Target, the chaperone NapD from Pseudomonadota: MNIASLVVRAKPEDFAVVHDFLKQVPGVEVQGESLETGRIVVTVEDGEGWSVTDSILKVNLGPRVQGVTLAYEYTDEGLENLEA

Starting antibody Fv: VH: QVQLVESGGGVVRPGRSLRLSCAASGFTFSSTSMNWVRQAPGKGLEWVAYISDDSSRIYYRDSVKGRFTISRDDSKNTLYLQMNSLRTEDTAVYYCARKRIVEFGPWTFHAGLDVWGLGTTVTVSS VL: DIVMTQSPLSLSVTPGEPASISCRSSQSLVFFDDIYLLDWYLQKPGHSPQLLIYLASNRDSGVPDRFSGSGSGTEYTLKISRVEAEDVGVYYCMQSIRTPITFGQGTKLEIK

Predicted complex (target, then binder):
Amino acid sequence: MNIASLVVRAKPEDFAVVHDFLKQVPGVEVQGESLETGRIVVTVEDGEGWSVTDSILKVNLGPRVQGVTLAYEYTDEGLENLEA
Amino acid sequence: QVQLVESGGGVVRPGRSLRLSCAASGFTFSSTSMNWVRQAPGKGLEWVAYISDDSSRIYYRDSVKGRFTISRDDSKNTLYLQMNSLRTEDTAVYYCARKRIVEFGPWTFHAGLDVWGLGTTVTVSS
Amino acid sequence: DIVMTQSPLSLSVTPGEPASISCRSSQSLVFFDDIYLLDWYLQKPGHSPQLLIYLASNRDSGVPDRFSGSGSGTEYTLKISRVEAEDVGVYYCMQSIRTPITFGQGTKLEIK
Repeated sequence: MNIASLVVRAKPEDFAVVHDFLKQVPGVEVQGESLETGRIVVTVEDGEGWSVTDSILKVNLGPRVQGVTLAYEYTDEGLENLEA
Repeated sequence: QVQLVESGGGVVRPGRSLRLSCAASGFTFSSTSMNWVRQAPGKGLEWVAYISDDSSRIYYRDSVKGRFTISRDDSKNTLYLQMNSLRTEDTAVYYCARKRIVEFGPWTFHAGLDVWGLGTTVTVSS
Repeated sequence: DIVMTQSPLSLSVTPGEPASISCRSSQSLVFFDDIYLLDWYLQKPGHSPQLLIYLASNRDSGVPDRFSGSGSGTEYTLKISRVEAEDVGVYYCMQSIRTPITFGQGTKLEIK
């Protein structure tokens, strides 16, 4: 798995906590957010010493994270391509 | 009056070091991620390095990894590129560029390098 | 690395006529729904690059509406509806979905 995009759901009042956590997850980059809908959208890429799968798991376990949806996944390793 | 101004370029021999600076003004520097992009004479644009707003994320192109160090000093509104073990292939104009924050109704996105400096020239030759 | 391939590499256009530049990526640039992490830049002779289009189709502030971007997946297009003398320069596409961030080779636009 090489690249994924995720929709992270959280209460608007928790965005600061969730943002601080997402900055600590390897390979995660925040690309946008909507306070109105309680959504933060991120890309996750693999790198030296981490995998997309491990980072997705860390995002799911983040403080105040209400849920995570895999929006898109792109890989050269034969995983299913889940287009939105 | 958003502005980026690079400095510190020059002519050096291979194996030497240079430190580039990028002075920012007219925006909240501490809230933005920054990039270095270079352009060899007569060639296209080549991304060099990235640093996030709080320096928690730093990325380099492979050809400079281990030789170049990107850093920032938010109290001085300044981005840096320490370039060690310079090679002739590093000869280029070096630009700093900020990543844009864009609002669309309820959405905020981080997209586009909307402000670029004027560039500073680095020449590595024997 | 995601390879960005531009076509054509050089373009000569009569003033007032349209121009079209394509950019193909070696991997999909889809980020979220119909949002693609693809930018277009113009570098006028002797100047720094300037942002024209972000997220494939959105004009940066101050960019004339004769510039438009479109595309999806791996294929993107920059169109200029009526080329003006000030549009001369080199156009670059750039992807930012994956490190290393990569640019296309550039398309030089000249006036005929």

The site lies mainly on NapD's strands, including the stretch from V28 to S34, along with S5, V41, T43 and Y72. The helical residues K23 and E36 also take part. Antibody residues are marked VH or VL, unmarked residues belong to NapD, and numbering runs sequentially along each chain.

The structures, and whether each mutation helps or harms binding, are computed predictions that no measurement has confirmed. Each design is compared with its parent, the best design so far.

## Design 1

Q: What comes of pairing VH D53Y in CDR-H2 with VH W107F in CDR-H3?

A: The design scores level with the parent, which stays. VH 53 only grazes K23 either way. VH F107 lies against E33, S34, R39 and V41 as tryptophan does, suggesting that a smaller ring can cover this patch.

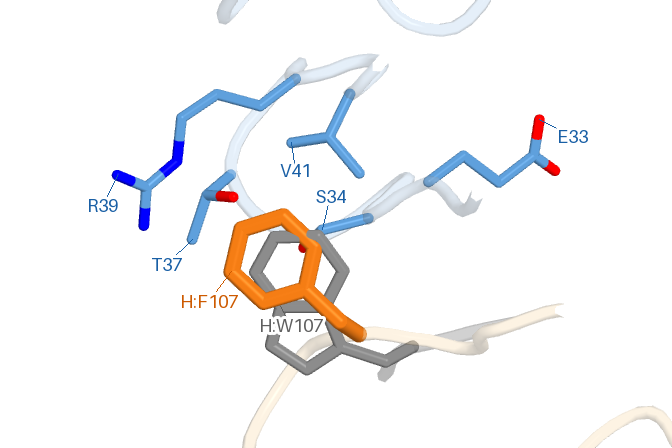
VH W107F, with the old side chain gray, the new one orange, and NapD's E33, S34, R39 and V41 blue. Only one of the repeated predictions is pictured each time, with dashes for its possible hydrogen bonds; some don't hold up in repeat predictions, and the text doesn't count them.

## Design 2

Q: How does VL F31Y in CDR-L1 fare?

A: It scores below the parent and is dropped. Phenylalanine rests against S5, Q31, V41 and T43, and its backbone hydrogen-bonds to S5. Tyrosine cannot be placed reliably, so a penalty for burying its hydroxyl is only a guess.

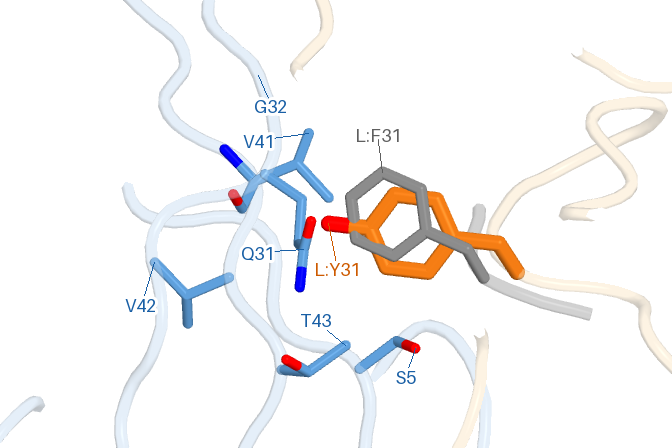
VL F31Y with S5, Q31, V41 and T43.

## Design 3

Q: What does VH S33R in CDR-H1 do?

A: It scores far above the parent and replaces it. Serine makes no lasting contact, whereas arginine forms a salt bridge with E29 and a hydrogen bond to the V30 backbone. Its reach and positive charge probably explain the gain.

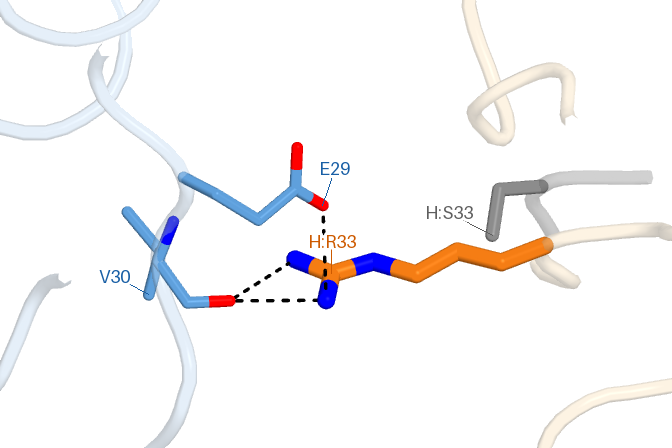
VH S33R beside E29 and V30.

## Design 4

Q: What follows from VL R98I in CDR-L3?

A: Little changes, and the parent stays. Isoleucine keeps the packing against I3 and E45 and adds M1, but gives up a salt bridge with D76. The gain and loss may offset each other.

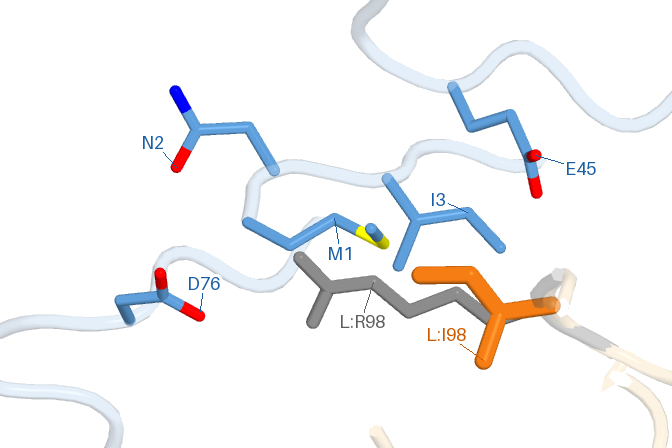
VL R98I with M1, I3, E45 and D76.

## Design 5

Q: How do VH P106N and VH F109S fare together in CDR-H3?

A: The pair scores below the parent and is set aside. VH N106 keeps the backbone hydrogen bond to S34 and adds packing and a hydrogen bond with E36. VH S109 bonds to the Q31 backbone but loses the ring's contact with G32 and V41. Lost packing may outweigh the new bonds, though neither mutation is tested alone.

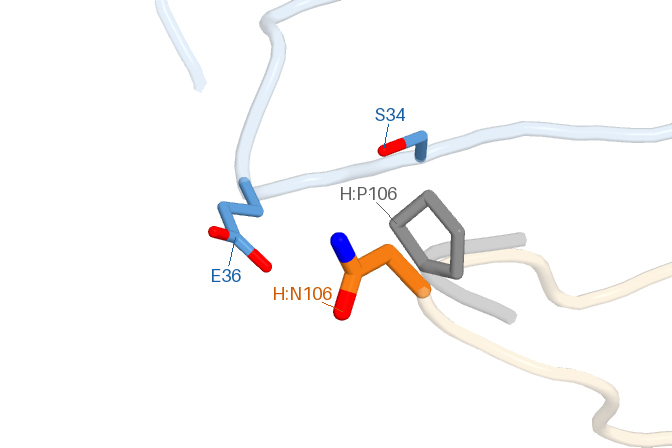
VH P106N near S34 and E36.

## Design 6

Q: Where does VH D54T in CDR-H2 score?

A: Below the parent, so aspartate stays. Its carboxylate forms a salt bridge with K23, which neutral threonine merely brushes. VH R57 also stops packing against K23. The missing charge pair is the likely cost.

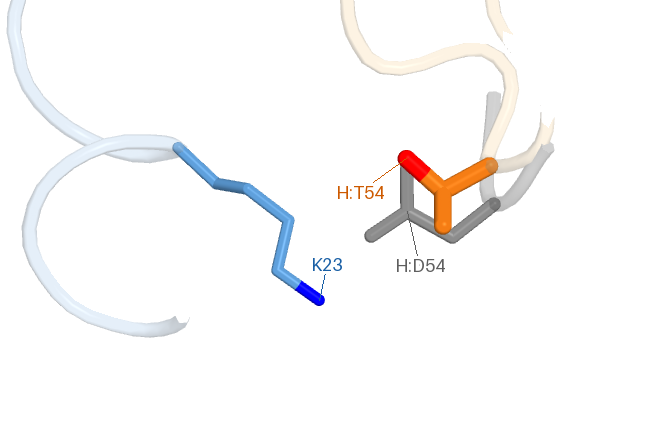
VH D54T beside K23.

## Design 7

Q: What happens with VH Y50F in CDR-H2?

A: The design falls below the parent and is dropped. Tyrosine lies against E29 and hydrogen-bonds to it, while phenylalanine hardly reaches it. The hydroxyl seems to matter, and a new bond from VL S28 to Y72 does not compensate.

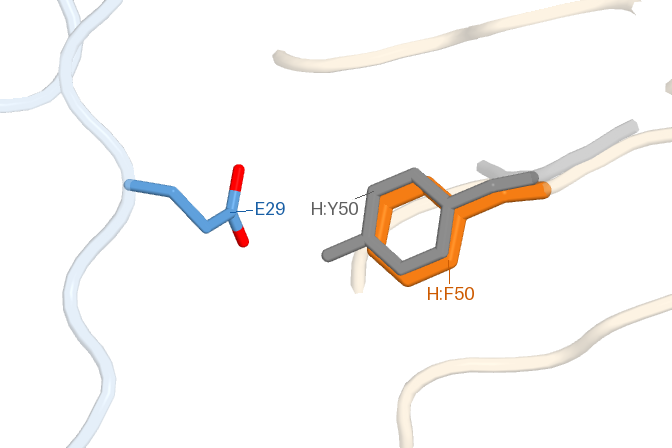
VH Y50F beside E29.

## Design 8

Q: How does VL L37F in CDR-L1 compare?

A: It roughly ties with the parent, which stays. The ring settles against Q31, which leucine only skims, but extra contact with this polar residue apparently adds little.

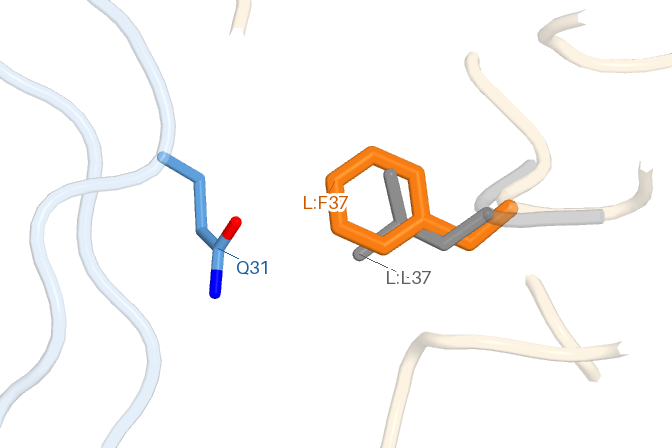
VL L37F next to Q31.

## Design 9

Q: What does VH Y50V in CDR-H2 do?

A: It scores below the parent, and tyrosine is retained. Short, nonpolar valine loses both the packing and the hydrogen bond with E29. That loss probably outweighs the added contact between VH H110 and Q31.

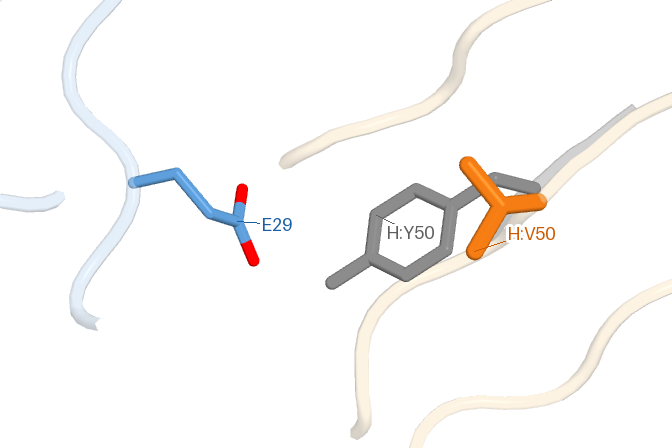
VH Y50V with E29.

## Design 10

Q: How does VH R33D in CDR-H1 fare?

A: This design lands far below the parent and is discarded. The links to E29 and V30 give way to a negative charge near E29, which likely repels it. VH R57 also loses contacts with L22 and K23, although VH D53 gains a salt bridge to K23.

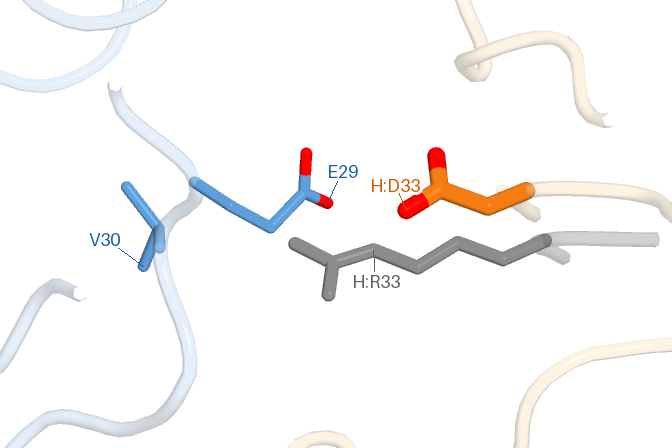
VH R33D with E29 and V30.

## Design 11

Q: What is the effect of VH F109L in CDR-H3?

A: It scores about even with the parent, which stays. Phenylalanine presses on G32 and V41, whereas leucine only skims them and Q31. VH H110 gains contact with Q31. The ring appears dispensable, at least when its replacement is hydrophobic.

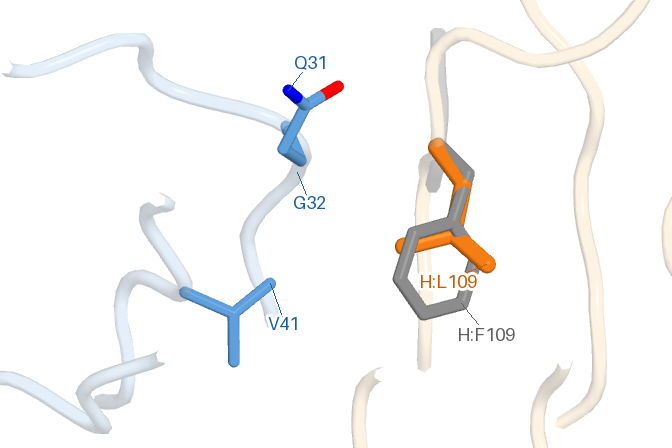
VH F109L near Q31, G32 and V41.

## Design 12

Q: Where does VH R33G in CDR-H1 score?

A: Far below the parent, so arginine stays. Glycine loses the E29 salt bridge and V30 hydrogen bond, and VH R57 no longer packs against K23. With serine, aspartate and glycine all trailing badly, arginine's own bonds seem to matter, beyond simply avoiding repulsion.

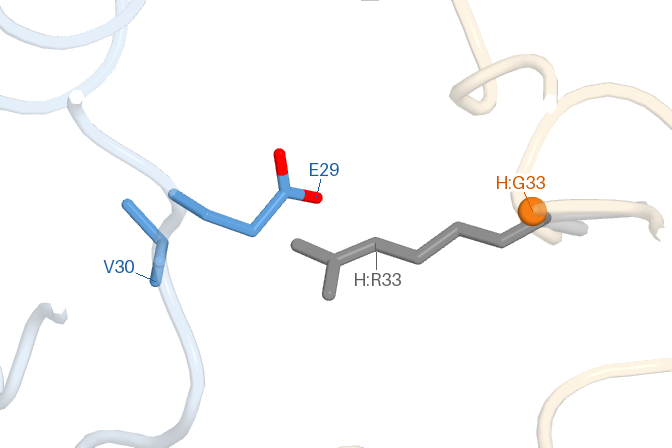
VH R33G with E29 and V30.

## Design 13

Q: What comes of combining VH Y50N in CDR-H2 with VH H110L in CDR-H3?

A: Together they score below the parent, and neither is kept. VH L110 preserves the backbone-to-backbone bond with Q31. VH N50 loses hold of E29, and VH R33 loses its bond to V30, though VH R57 and VH Y59 now engage E29. The other VH 50 variants make asparagine the likelier cause, but leucine may contribute.

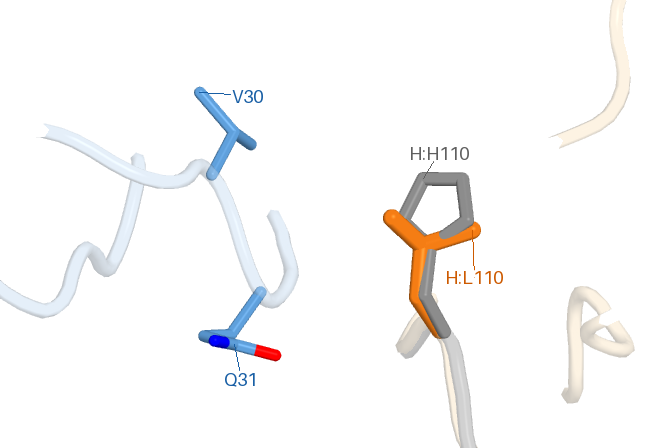
VH H110L beside V30 and Q31.

## Design 14

Q: What happens with VH F104I in CDR-H3?

A: It scores above the parent and is carried forward. Neither residue touches NapD consistently, so the contacts do not explain the gain.

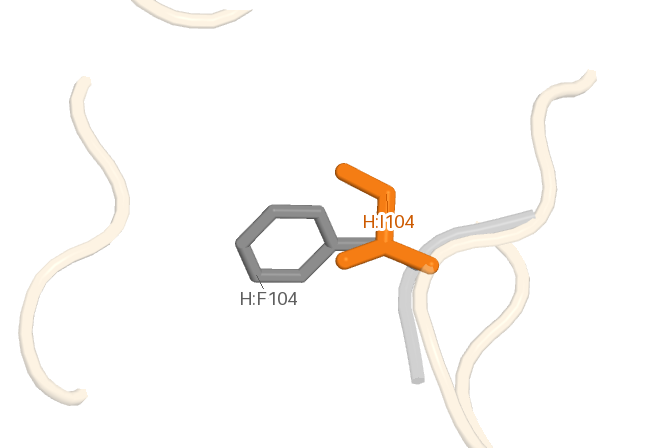
VH F104I, with no NapD residue close enough to draw.

## Design 15

Q: How do VL V30F and VL F31L fare together in CDR-L1?

A: The pair scores above the parent, and both are adopted. VL F30 rests on Y72 as valine does, perhaps with a broader surface. VL L31 keeps the backbone bond to S5 and packing against Q31 and V41, but no longer packs against S5 or T43. Elsewhere, VL I97 meets T43, VH W107 reaches G32, and VH T108 loses a hydrogen bond to E33. Neither mutation can be credited alone.

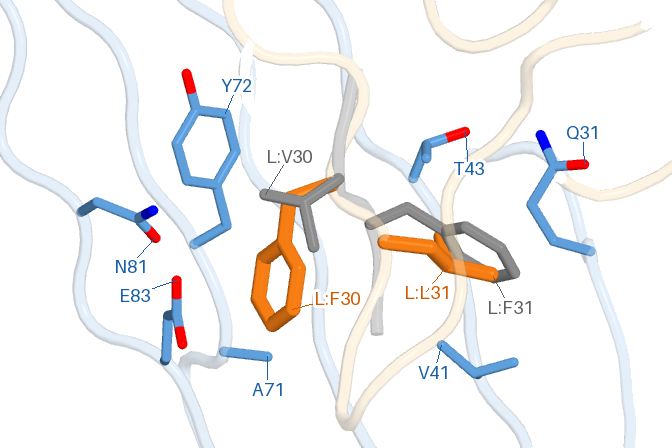
VL V30F and VL F31L with Q31, V41, T43 and Y72.

## Design 16

Q: What does VH H110Q in CDR-H3 do?

A: It scores on a par with the parent, which stays. The backbone bond to Q31 persists, and glutamine adds packing there. VL R98 trades its hydrogen bond to M1 for one to N2 and a salt bridge with D46. VH 110 seems to act mainly through its backbone.

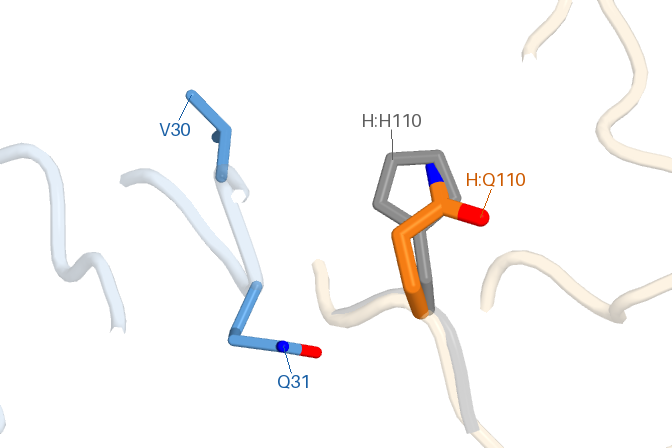
VH H110Q beside V30 and Q31.

## What the predictions favor

Design 15 is the best overall. It carries VH S33R, VH F104I, VL V30F and VL F31L, scores far above the start, and has a confidently predicted interface.

Its sequence: VH: QVQLVESGGGVVRPGRSLRLSCAASGFTFSSTRMNWVRQAPGKGLEWVAYISDDSSRIYYRDSVKGRFTISRDDSKNTLYLQMNSLRTEDTAVYYCARKRIVEIGPWTFHAGLDVWGLGTTVTVSS VL: DIVMTQSPLSLSVTPGEPASISCRSSQSLFLFDDIYLLDWYLQKPGHSPQLLIYLASNRDSGVPDRFSGSGSGTEYTLKISRVEAEDVGVYYCMQSIRTPITFGQGTKLEIK

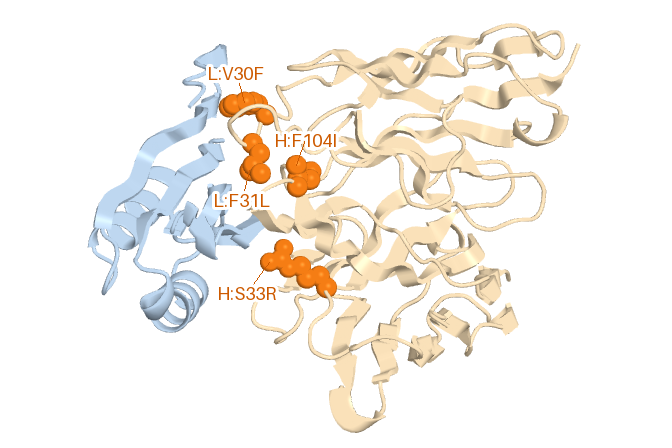
The final complex, with NapD pale blue, the antibody pale orange, and side chains that differ from the start as orange spheres.

The predictions most clearly favor matching NapD's charges. E29 calls for a long, positive arginine at VH 33 and a hydrogen-bonding tyrosine at VH 50. K23 calls for aspartate at VH 54, while VH R57 bonds to the nearby NapD backbone.

Along the strands, the favored design pairs the backbones of VH 108 and VH 110 with E33 and Q31, and places an aromatic ring at VH 107 and a hydrophobic side chain at VH 109. Phenylalanine at VL 30 and leucine at VL 31 are preferred as a pair, covering Y72 and V41. Isoleucine is preferred to phenylalanine at VH 104, for reasons that remain unclear.

For predicted binding, avoid small or acidic residues at VH 33 above all. Also avoid replacing VH Y50, removing the charge at VH 54, placing tyrosine at VL 31, or combining VH P106N with VH F109S.